Designing a minibinder for a Marinospirillum DUF1653 protein

The target is a DUF1653 domain-containing protein from Marinospirillum.

Target sequence: MTVNLNVTPPVDLPRGIYRHFKGAEYEVLRLAQHSETEEWLVVYRQCYSDGSWWVRPLSIFADTVEVAGEEVPRFEFQGAKPDKAMD

Starting binder sequence: PSALERAYVEFLRARGYTVSAEEVDGRRILSIYRDGRLVRRRDMTARERLVRENDGAFADTDLDGKIVVLFFDDEGRPVVFTRSDDPNAQ

Predicted complex (target, then binder):
């Protein structure tokens, strides 16, 4: 009844800090596949305020937007998260 | 039961579902009920393997038709949340 969760995602999205084209930063922590629709999703957290969790389709997260006539990444990778402890 | 399974069960019970767990052919299966009716069966072994092996997450349609996501954060804590729109992520 469930979809196969072992399929490879269509894009290799590095984990770490991304800057949204409007300026806010987010941390991508995981990719998820929806068990029924097979849609790939990005699990991320805002780097400001309370650190709320968000999820959105990988195809949208990784696409481009037009800003002032220029195509720019919707979320631009900035680098791996500086992490002082991992369990 | 694993910490992820316990968090999911707690999430479901807080939303008014009854959950039982059993081992079937080496797999941990949740049976999820509402009003005495089985509404979902979930293979937690497969889901935990995905989360564990790739530091990934799994997503499902919750029992209200929304996306629910389960994973371990970078501090090893289980997280269960439902889909929400990010107003800044146009």
């Amino acid at each position: 009844m469930t979809v196969n969760l072992n399929v490879t995602p269509p894009v290799d999205l590095p984990r770490g800090i991304y800057r949204h084209f409007k300026g806010a930063e987010y941390e991508v922590l995981r990719l998820a596949q929806h068990s029924e629709t097979e849609e790939w999703l990005v699990v991320y957290r805002q780097c400001y305020s309370d650190g709320s969790w968000w999820v959105r389709p990988l195809s949208i997260f990784a696409d481009t937007v037009e800003v002032a006539g220029e195509e720019v990444p919707r979320f631009e990778f900035q680098g791996a998260k500086p992490d002082k402890a991992m369990d | 039961p694993s910490a992820l399974e316990r968090a999911y069960v707690e999430f479901l019970r807080a939303r008014g579902y009854t959950v039982s767990a059993e081992e079937v052919d080496g797999r941990r299966i949740l049976s999820i009920y509402r009003d005495g009716r089985l509404v979902r069966r979930r293979d937690m072994t497969a889901r935990e393997r995905l989360v564990r092996e790739n530091d990934g997450a799994f997503a499902d349609t919750d029992l209200d038709g929304k996306i629910v996501v389960l994973f371990f954060d970078d501090e090893g804590r289980p997280v269960v949340f439902t889909r929400s729109d990010d107003p800044n992520a146009q």

However plausible they seem, all structures and binding effects here are computed predictions, not measurements.

Does Ala57→Ser/Asp74→Glu/Gln90→Asp in the starting binder reduce its hold on the target? Yes, the predicted hold is reduced. Ser57, in a strand, still rests on target Arg30, but loop residue 74 moves its salt bridge from that arginine to target Arg45. At the binder's tail, residue 90 trades contacts with target His20 and Lys22 for a backbone hydrogen bond to target Arg74. No single substitution can be blamed, and the starting design remains the current lead.

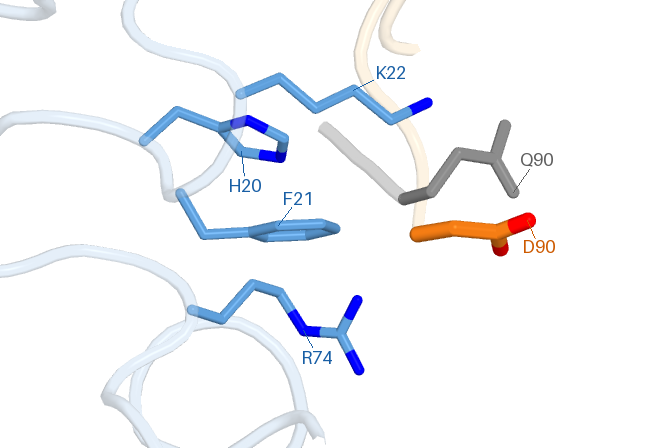
Gln90→Asp near target His20, Lys22 and Arg74, with the old side chain gray, the new one orange and target residues blue. Dashes in these pictures mark polar contacts in a single prediction; the text follows the consensus of the predictions, so the two can differ.

How would Ala57→Asp alone change engagement with the target? It greatly weakens predicted engagement, leaving no reliable bound arrangement. Alanine lies against target Arg30, so an acid might seem a natural partner. Perhaps the spot is too confined for a larger, charged group that must shed water to fit.

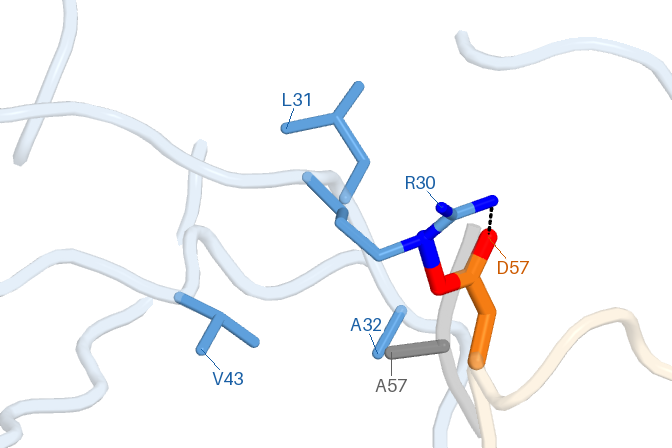
Ala57→Asp beside target Arg30, Leu31, Ala32 and Val43.

Is Val69→Gly a favourable change for binding? No, it is predicted to be highly unfavourable, and no convincing complex forms. This strand valine nestles against target Val43 and Val55. Glycine removes that hydrophobic contact and probably loosens the strand too.

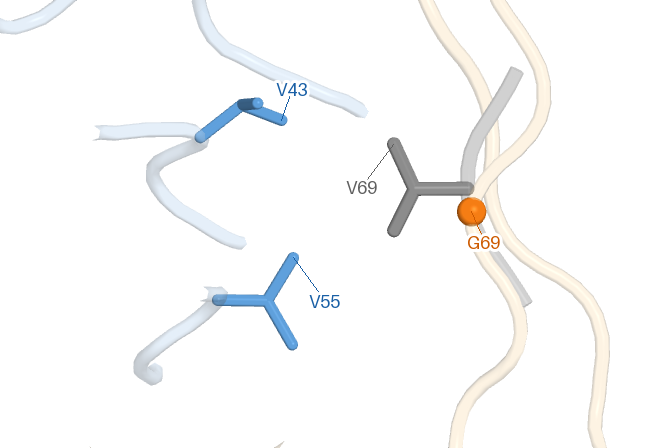
Val69→Gly opposite target Val43 and Val55.

Does Arg47→Gln/Phe81→Ile loosen the binder's hold? No, the predicted hold is about the same. Helix residue 47 has no lasting target contact in either form. On a strand, Ile81 loses phenylalanine's reach to target Val43 but still covers Trp53, Trp54 and Val55, suggesting that a branched hydrophobic side chain can serve here. The current lead stays.

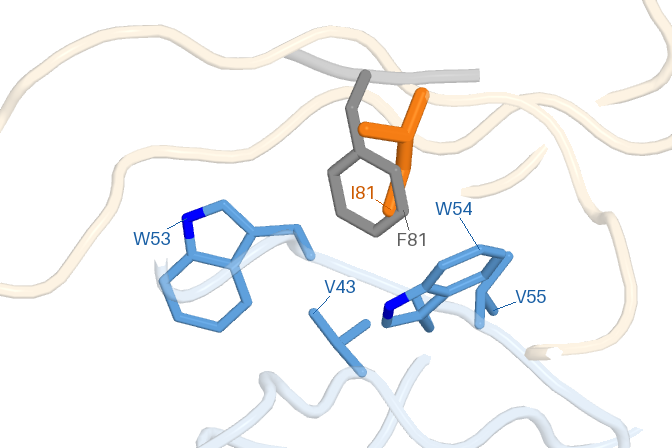
Phe81→Ile with target Val43, Trp53, Trp54 and Val55.

What would Phe58→Tyr/Phe81→Trp do to engagement? It weakens it in the prediction. Strand residue 58 only grazes the target around Ala32 and Gln33, before and after. Trp81 keeps the same target partners as Ile81 did and likewise misses Val43. The added bulk may fit poorly, but the contacts do not explain why this design fares worse.

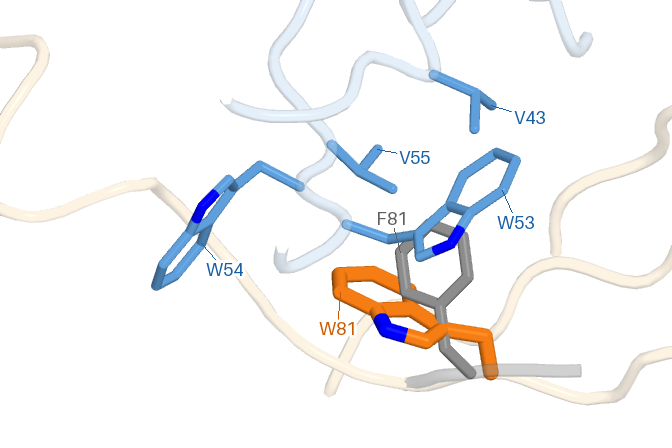
Phe81→Trp with target Val43, Trp53, Trp54 and Val55.

Does Asp60→Glu/Asp86→Asn favour binding? Yes, it is predicted to be favourable. On its strand, Asp60 hydrogen-bonds to target Ser35 but sits near the like charge of target Glu36; Glu60 only brushes them. Loop residue 86 stays on target Trp54 and switches its hydrogen bond from target Tyr26 to Gln46, while binder Asn88 and Ala89 take up contact with Tyr26. Less repulsion and a better-seated tail may both contribute. Both substitutions enter the current lead.

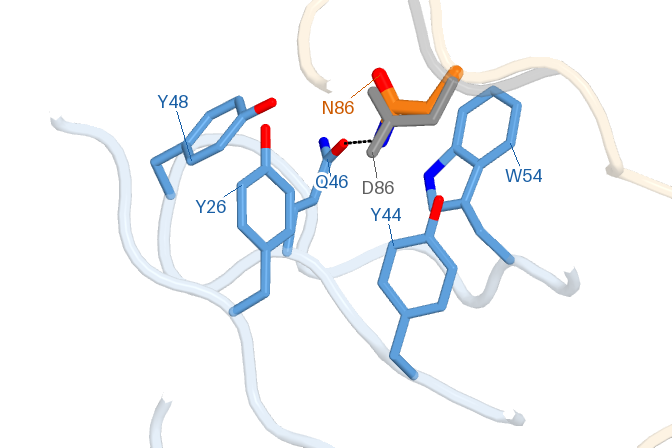
Asp86→Asn among target Tyr26, Tyr44, Gln46, Tyr48 and Trp54.

Does Phe58→His/Ala59→Glu/Val79→Ala reduce the hold? Yes, the predicted hold falls sharply, with no dependable placement of the binder. In the current lead, Phe58 lies on target Ser35, Ala59 pairs its backbone with target Gln33 and Ser35, and strand residue Val79 touches target Trp53. Glutamate may crowd the backbone pairing while the other changes remove hydrophobic surface, but their effects cannot be separated.

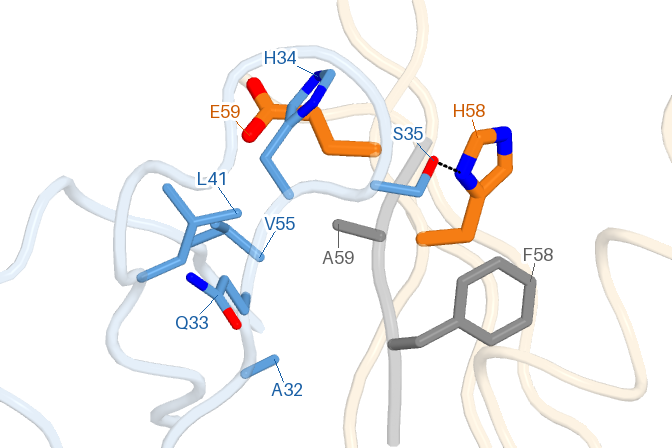
Ala59→Glu and Phe58→His near target Ala32, Gln33, His34 and Ser35.

How would Thr61→Leu/Phe81→Met/Asn86→Asp change engagement? It weakens modelled engagement greatly. Strand residue Thr61 hydrogen-bonds to target His34 and Glu36; leucine, lacking a hydroxyl, keeps only a backbone bond to His34. Met81 loses target Val43. Asp86 returns from target Gln46 to Tyr26, and binder Asn88 loses its bond to that tyrosine. Disruption of these polar contacts is a plausible cause.

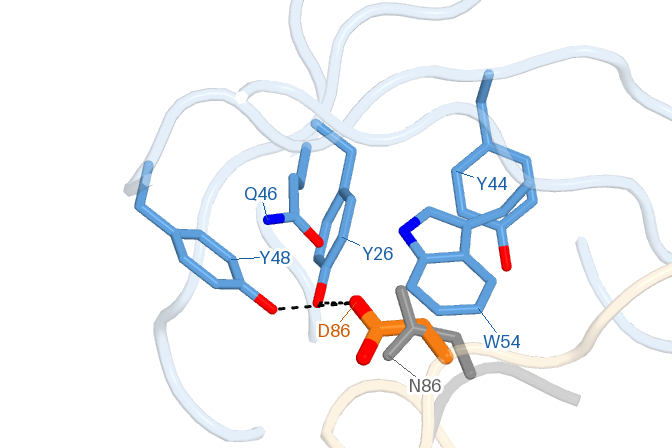
Asn86→Asp among target Tyr26, Tyr44, Gln46, Tyr48 and Trp54.

Is Asn54→Val/Gly56→Gln/Thr61→Lys favourable? No, it is predicted to be very unfavourable, and the binder finds no reliable position. Helix residue Asn54 only skims target Val3 and Leu5, and loop residue Gly56 skims target Arg30. Lysine removes the Thr61 hydroxyl that bonds to target His34 and Glu36, though losing glycine's flexibility could also matter.

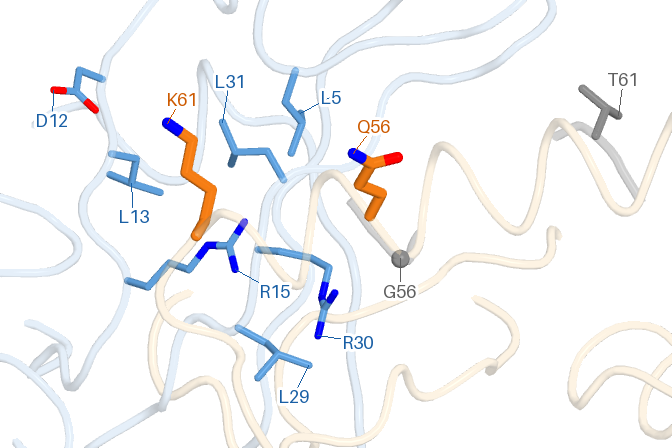
Thr61→Lys and Gly56→Gln laid onto the earlier design's pose, with target Arg15, Leu29, Arg30 and Leu31.

Does Asn54→Arg alone reduce the hold? No, the predicted hold is essentially unaffected. Arginine exchanges faint contacts with target Val3 and Leu5 for equally faint ones with target Asn4, Gln33 and Ser35. This side chain appears to contribute little, and the current lead keeps asparagine.

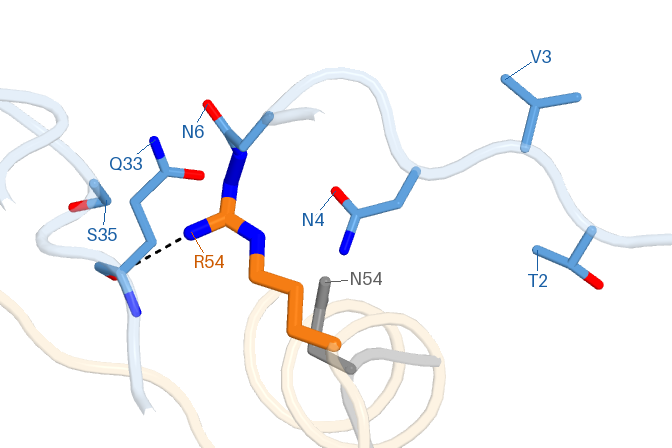
Asn54→Arg near target Val3, Asn4, Gln33 and Ser35.

How would Leu50→Ser affect engagement? It strengthens predicted engagement. This helix leucine leans on target Thr2, whereas serine makes no persistent contact. Elsewhere, binder Gly56 gains a backbone hydrogen bond to target Arg30 and binder Ile67 reaches target Val55, although binder Asp74 loses its salt bridge with Arg30. Releasing the target's N-terminus may let the main interface settle better. Ser50 joins the current lead.

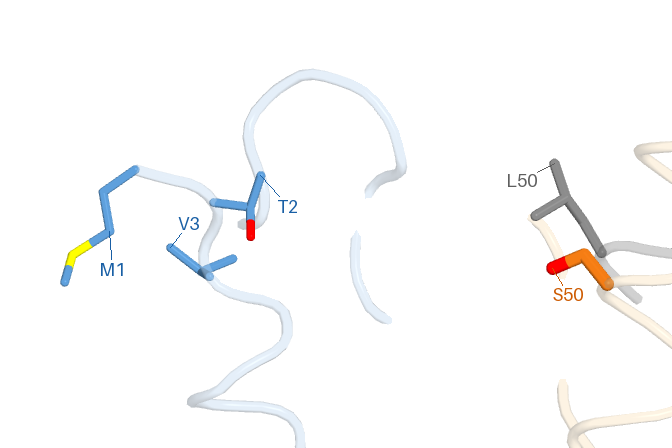
Leu50→Ser beside target Met1, Thr2 and Val3.

Is Val80→Gly/Ala89→Ser a favourable change? No, the prediction is strongly unfavourable, and the binder shifts on the target. Strand residue 80 has no regular target contact either way. Ala89, in the tail, lies against target His20, Tyr26 and Phe75, with backbone bonds to His20 and Arg56; serine merely grazes Arg56. Binder Thr61 also lets go of target Glu36. Glycine may slacken the strand, or serine may seat poorly in this setting.

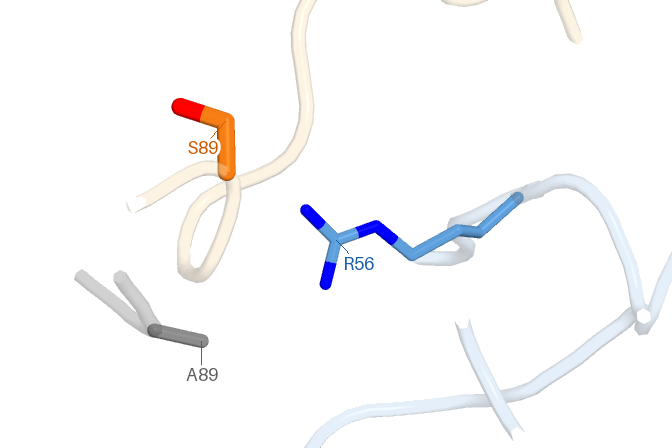
Ala89→Ser near target Arg56, with the old binder laid onto the new pose.

Does Asp55→Ser/Ile67→Glu reduce the hold? Yes, the modelled hold is weaker. Loop residue 55 keeps its backbone bond to target Arg30. Strand residue 67, however, leaves target Leu41 and Val55 and touches His34 instead, while binder Arg83 loses its backbone pairing with Val55. A charge facing hydrophobic side chains is the likelier culprit, though it is not tested alone.

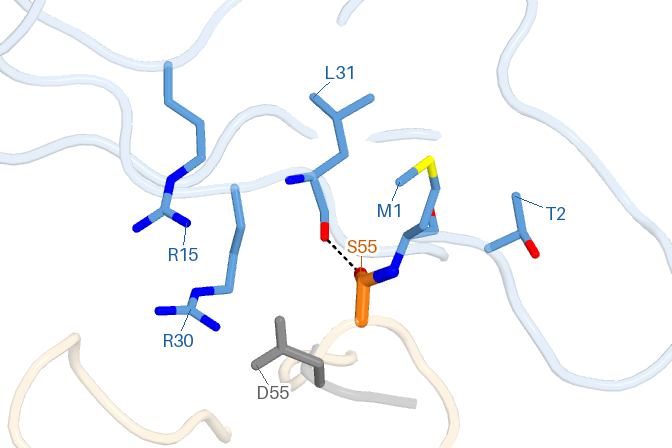
Asp55→Ser near target Arg15, Arg30 and Leu31.

How would Pro78→Leu/Val80→Gly/Ala89→Ser change engagement? It strengthens it in the prediction. Ser89 now keeps alanine's place against target His20, Tyr26 and Phe75, and adds a hydrogen bond to target Tyr44. Binder Thr82 also gains contact with target Trp53. Only Leu78 distinguishes this design from the much poorer Val80→Gly/Ala89→Ser, yet this loop position has no stable target contact. Replacing rigid proline probably acts indirectly, letting the following segment and tail settle. All three substitutions enter the current lead.

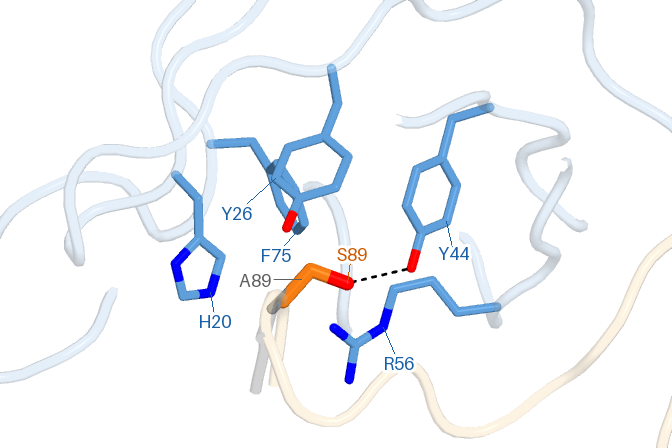
Ala89→Ser with target His20, Tyr26, Tyr44, Arg56 and Phe75.

Does Glu60→Phe favour binding? No, it is predicted to be very unfavourable. Like glutamate, the ring only brushes target His34 and Ser35, now also Glu36. But the binder moves: its Val69 leaves target Ala32, and its Arg83 loses backbone pairing with target Trp53 and contact with Trp54. A bulky hydrophobic group seems ill suited to this polar edge.

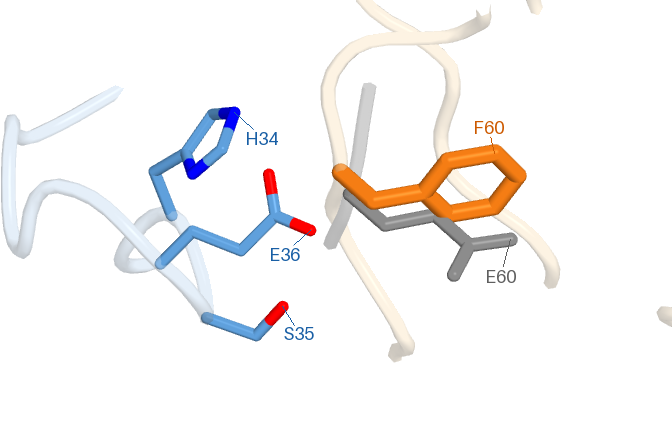
Glu60→Phe beside target His34, Ser35 and Glu36.

Does Thr61→Leu/Ser89→Tyr reduce the hold? Yes, the predicted hold drops steeply, and no credible complex emerges. Leucine removes the hydroxyl bonded to target His34, and tyrosine probably overfills the niche that serine occupies among target His20, Tyr26 and Phe75. Either could be responsible, so the current lead is kept.

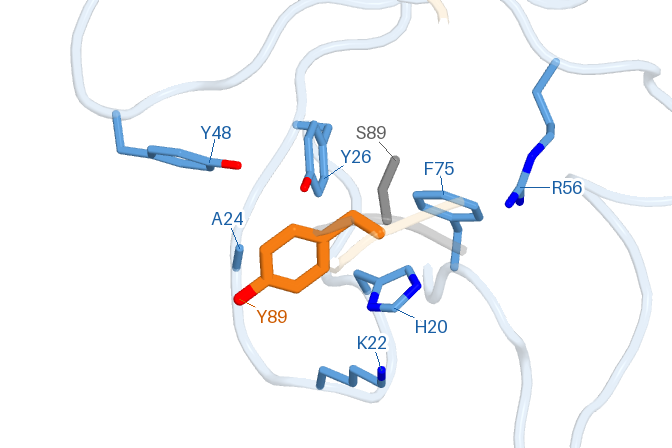
Ser89→Tyr with target His20, Tyr26, Arg56 and Phe75.

The best design overall carries Leu50→Ser/Asp60→Glu/Pro78→Leu/Val80→Gly/Asp86→Asn/Ala89→Ser. It is predicted to bind far better than the starting design, with a confidently modelled interface.

Final binder sequence: PSALERAYVEFLRARGYTVSAEEVDGRRILSIYRDGRLVRRRDMTARERSVRENDGAFAETDLDGKIVVLFFDDEGRLVGFTRSDNPNSQ

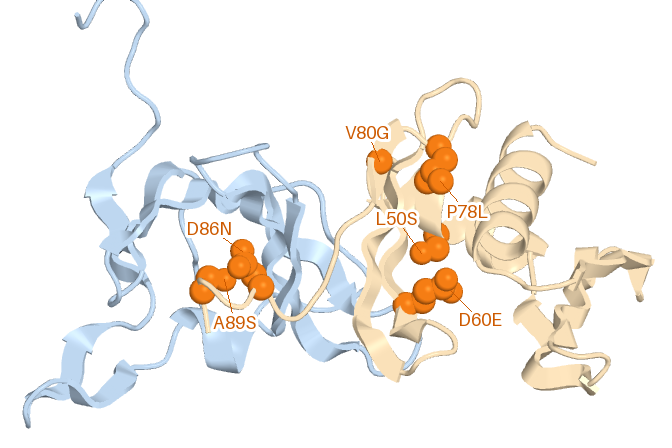
The whole final complex, with the target pale blue, the binder pale orange and side chains that differ from the start as orange spheres.

For this target, the predictions favour a hydrophobic centre: binder Ile67, Val69 and Phe71 covering target Ala32, Leu41, Val43, Trp53 and Val55. Backbone hydrogen bonds flank it, from binder Ala59 to target Ser35 and from binder Arg83 to target Trp53 and Val55. They also favour threonine at binder position 61, facing target His34. Every design replacing it fares far worse, though always alongside other substitutions.

In the binder's tail, the predictions favour Asn86 bonding to target Gln46 and a small residue at 89 among the target's aromatic rings. Ser89 and Gly80 are supported only in company with Leu78. Elsewhere in the binder, they favour a small residue at 57, serine over leucine at 50 and a polar side chain at 60. They argue against aspartate at 57, glycine at 69 and phenylalanine at 60 and, less certainly, against charge at 59 or 67 and bulk at 89.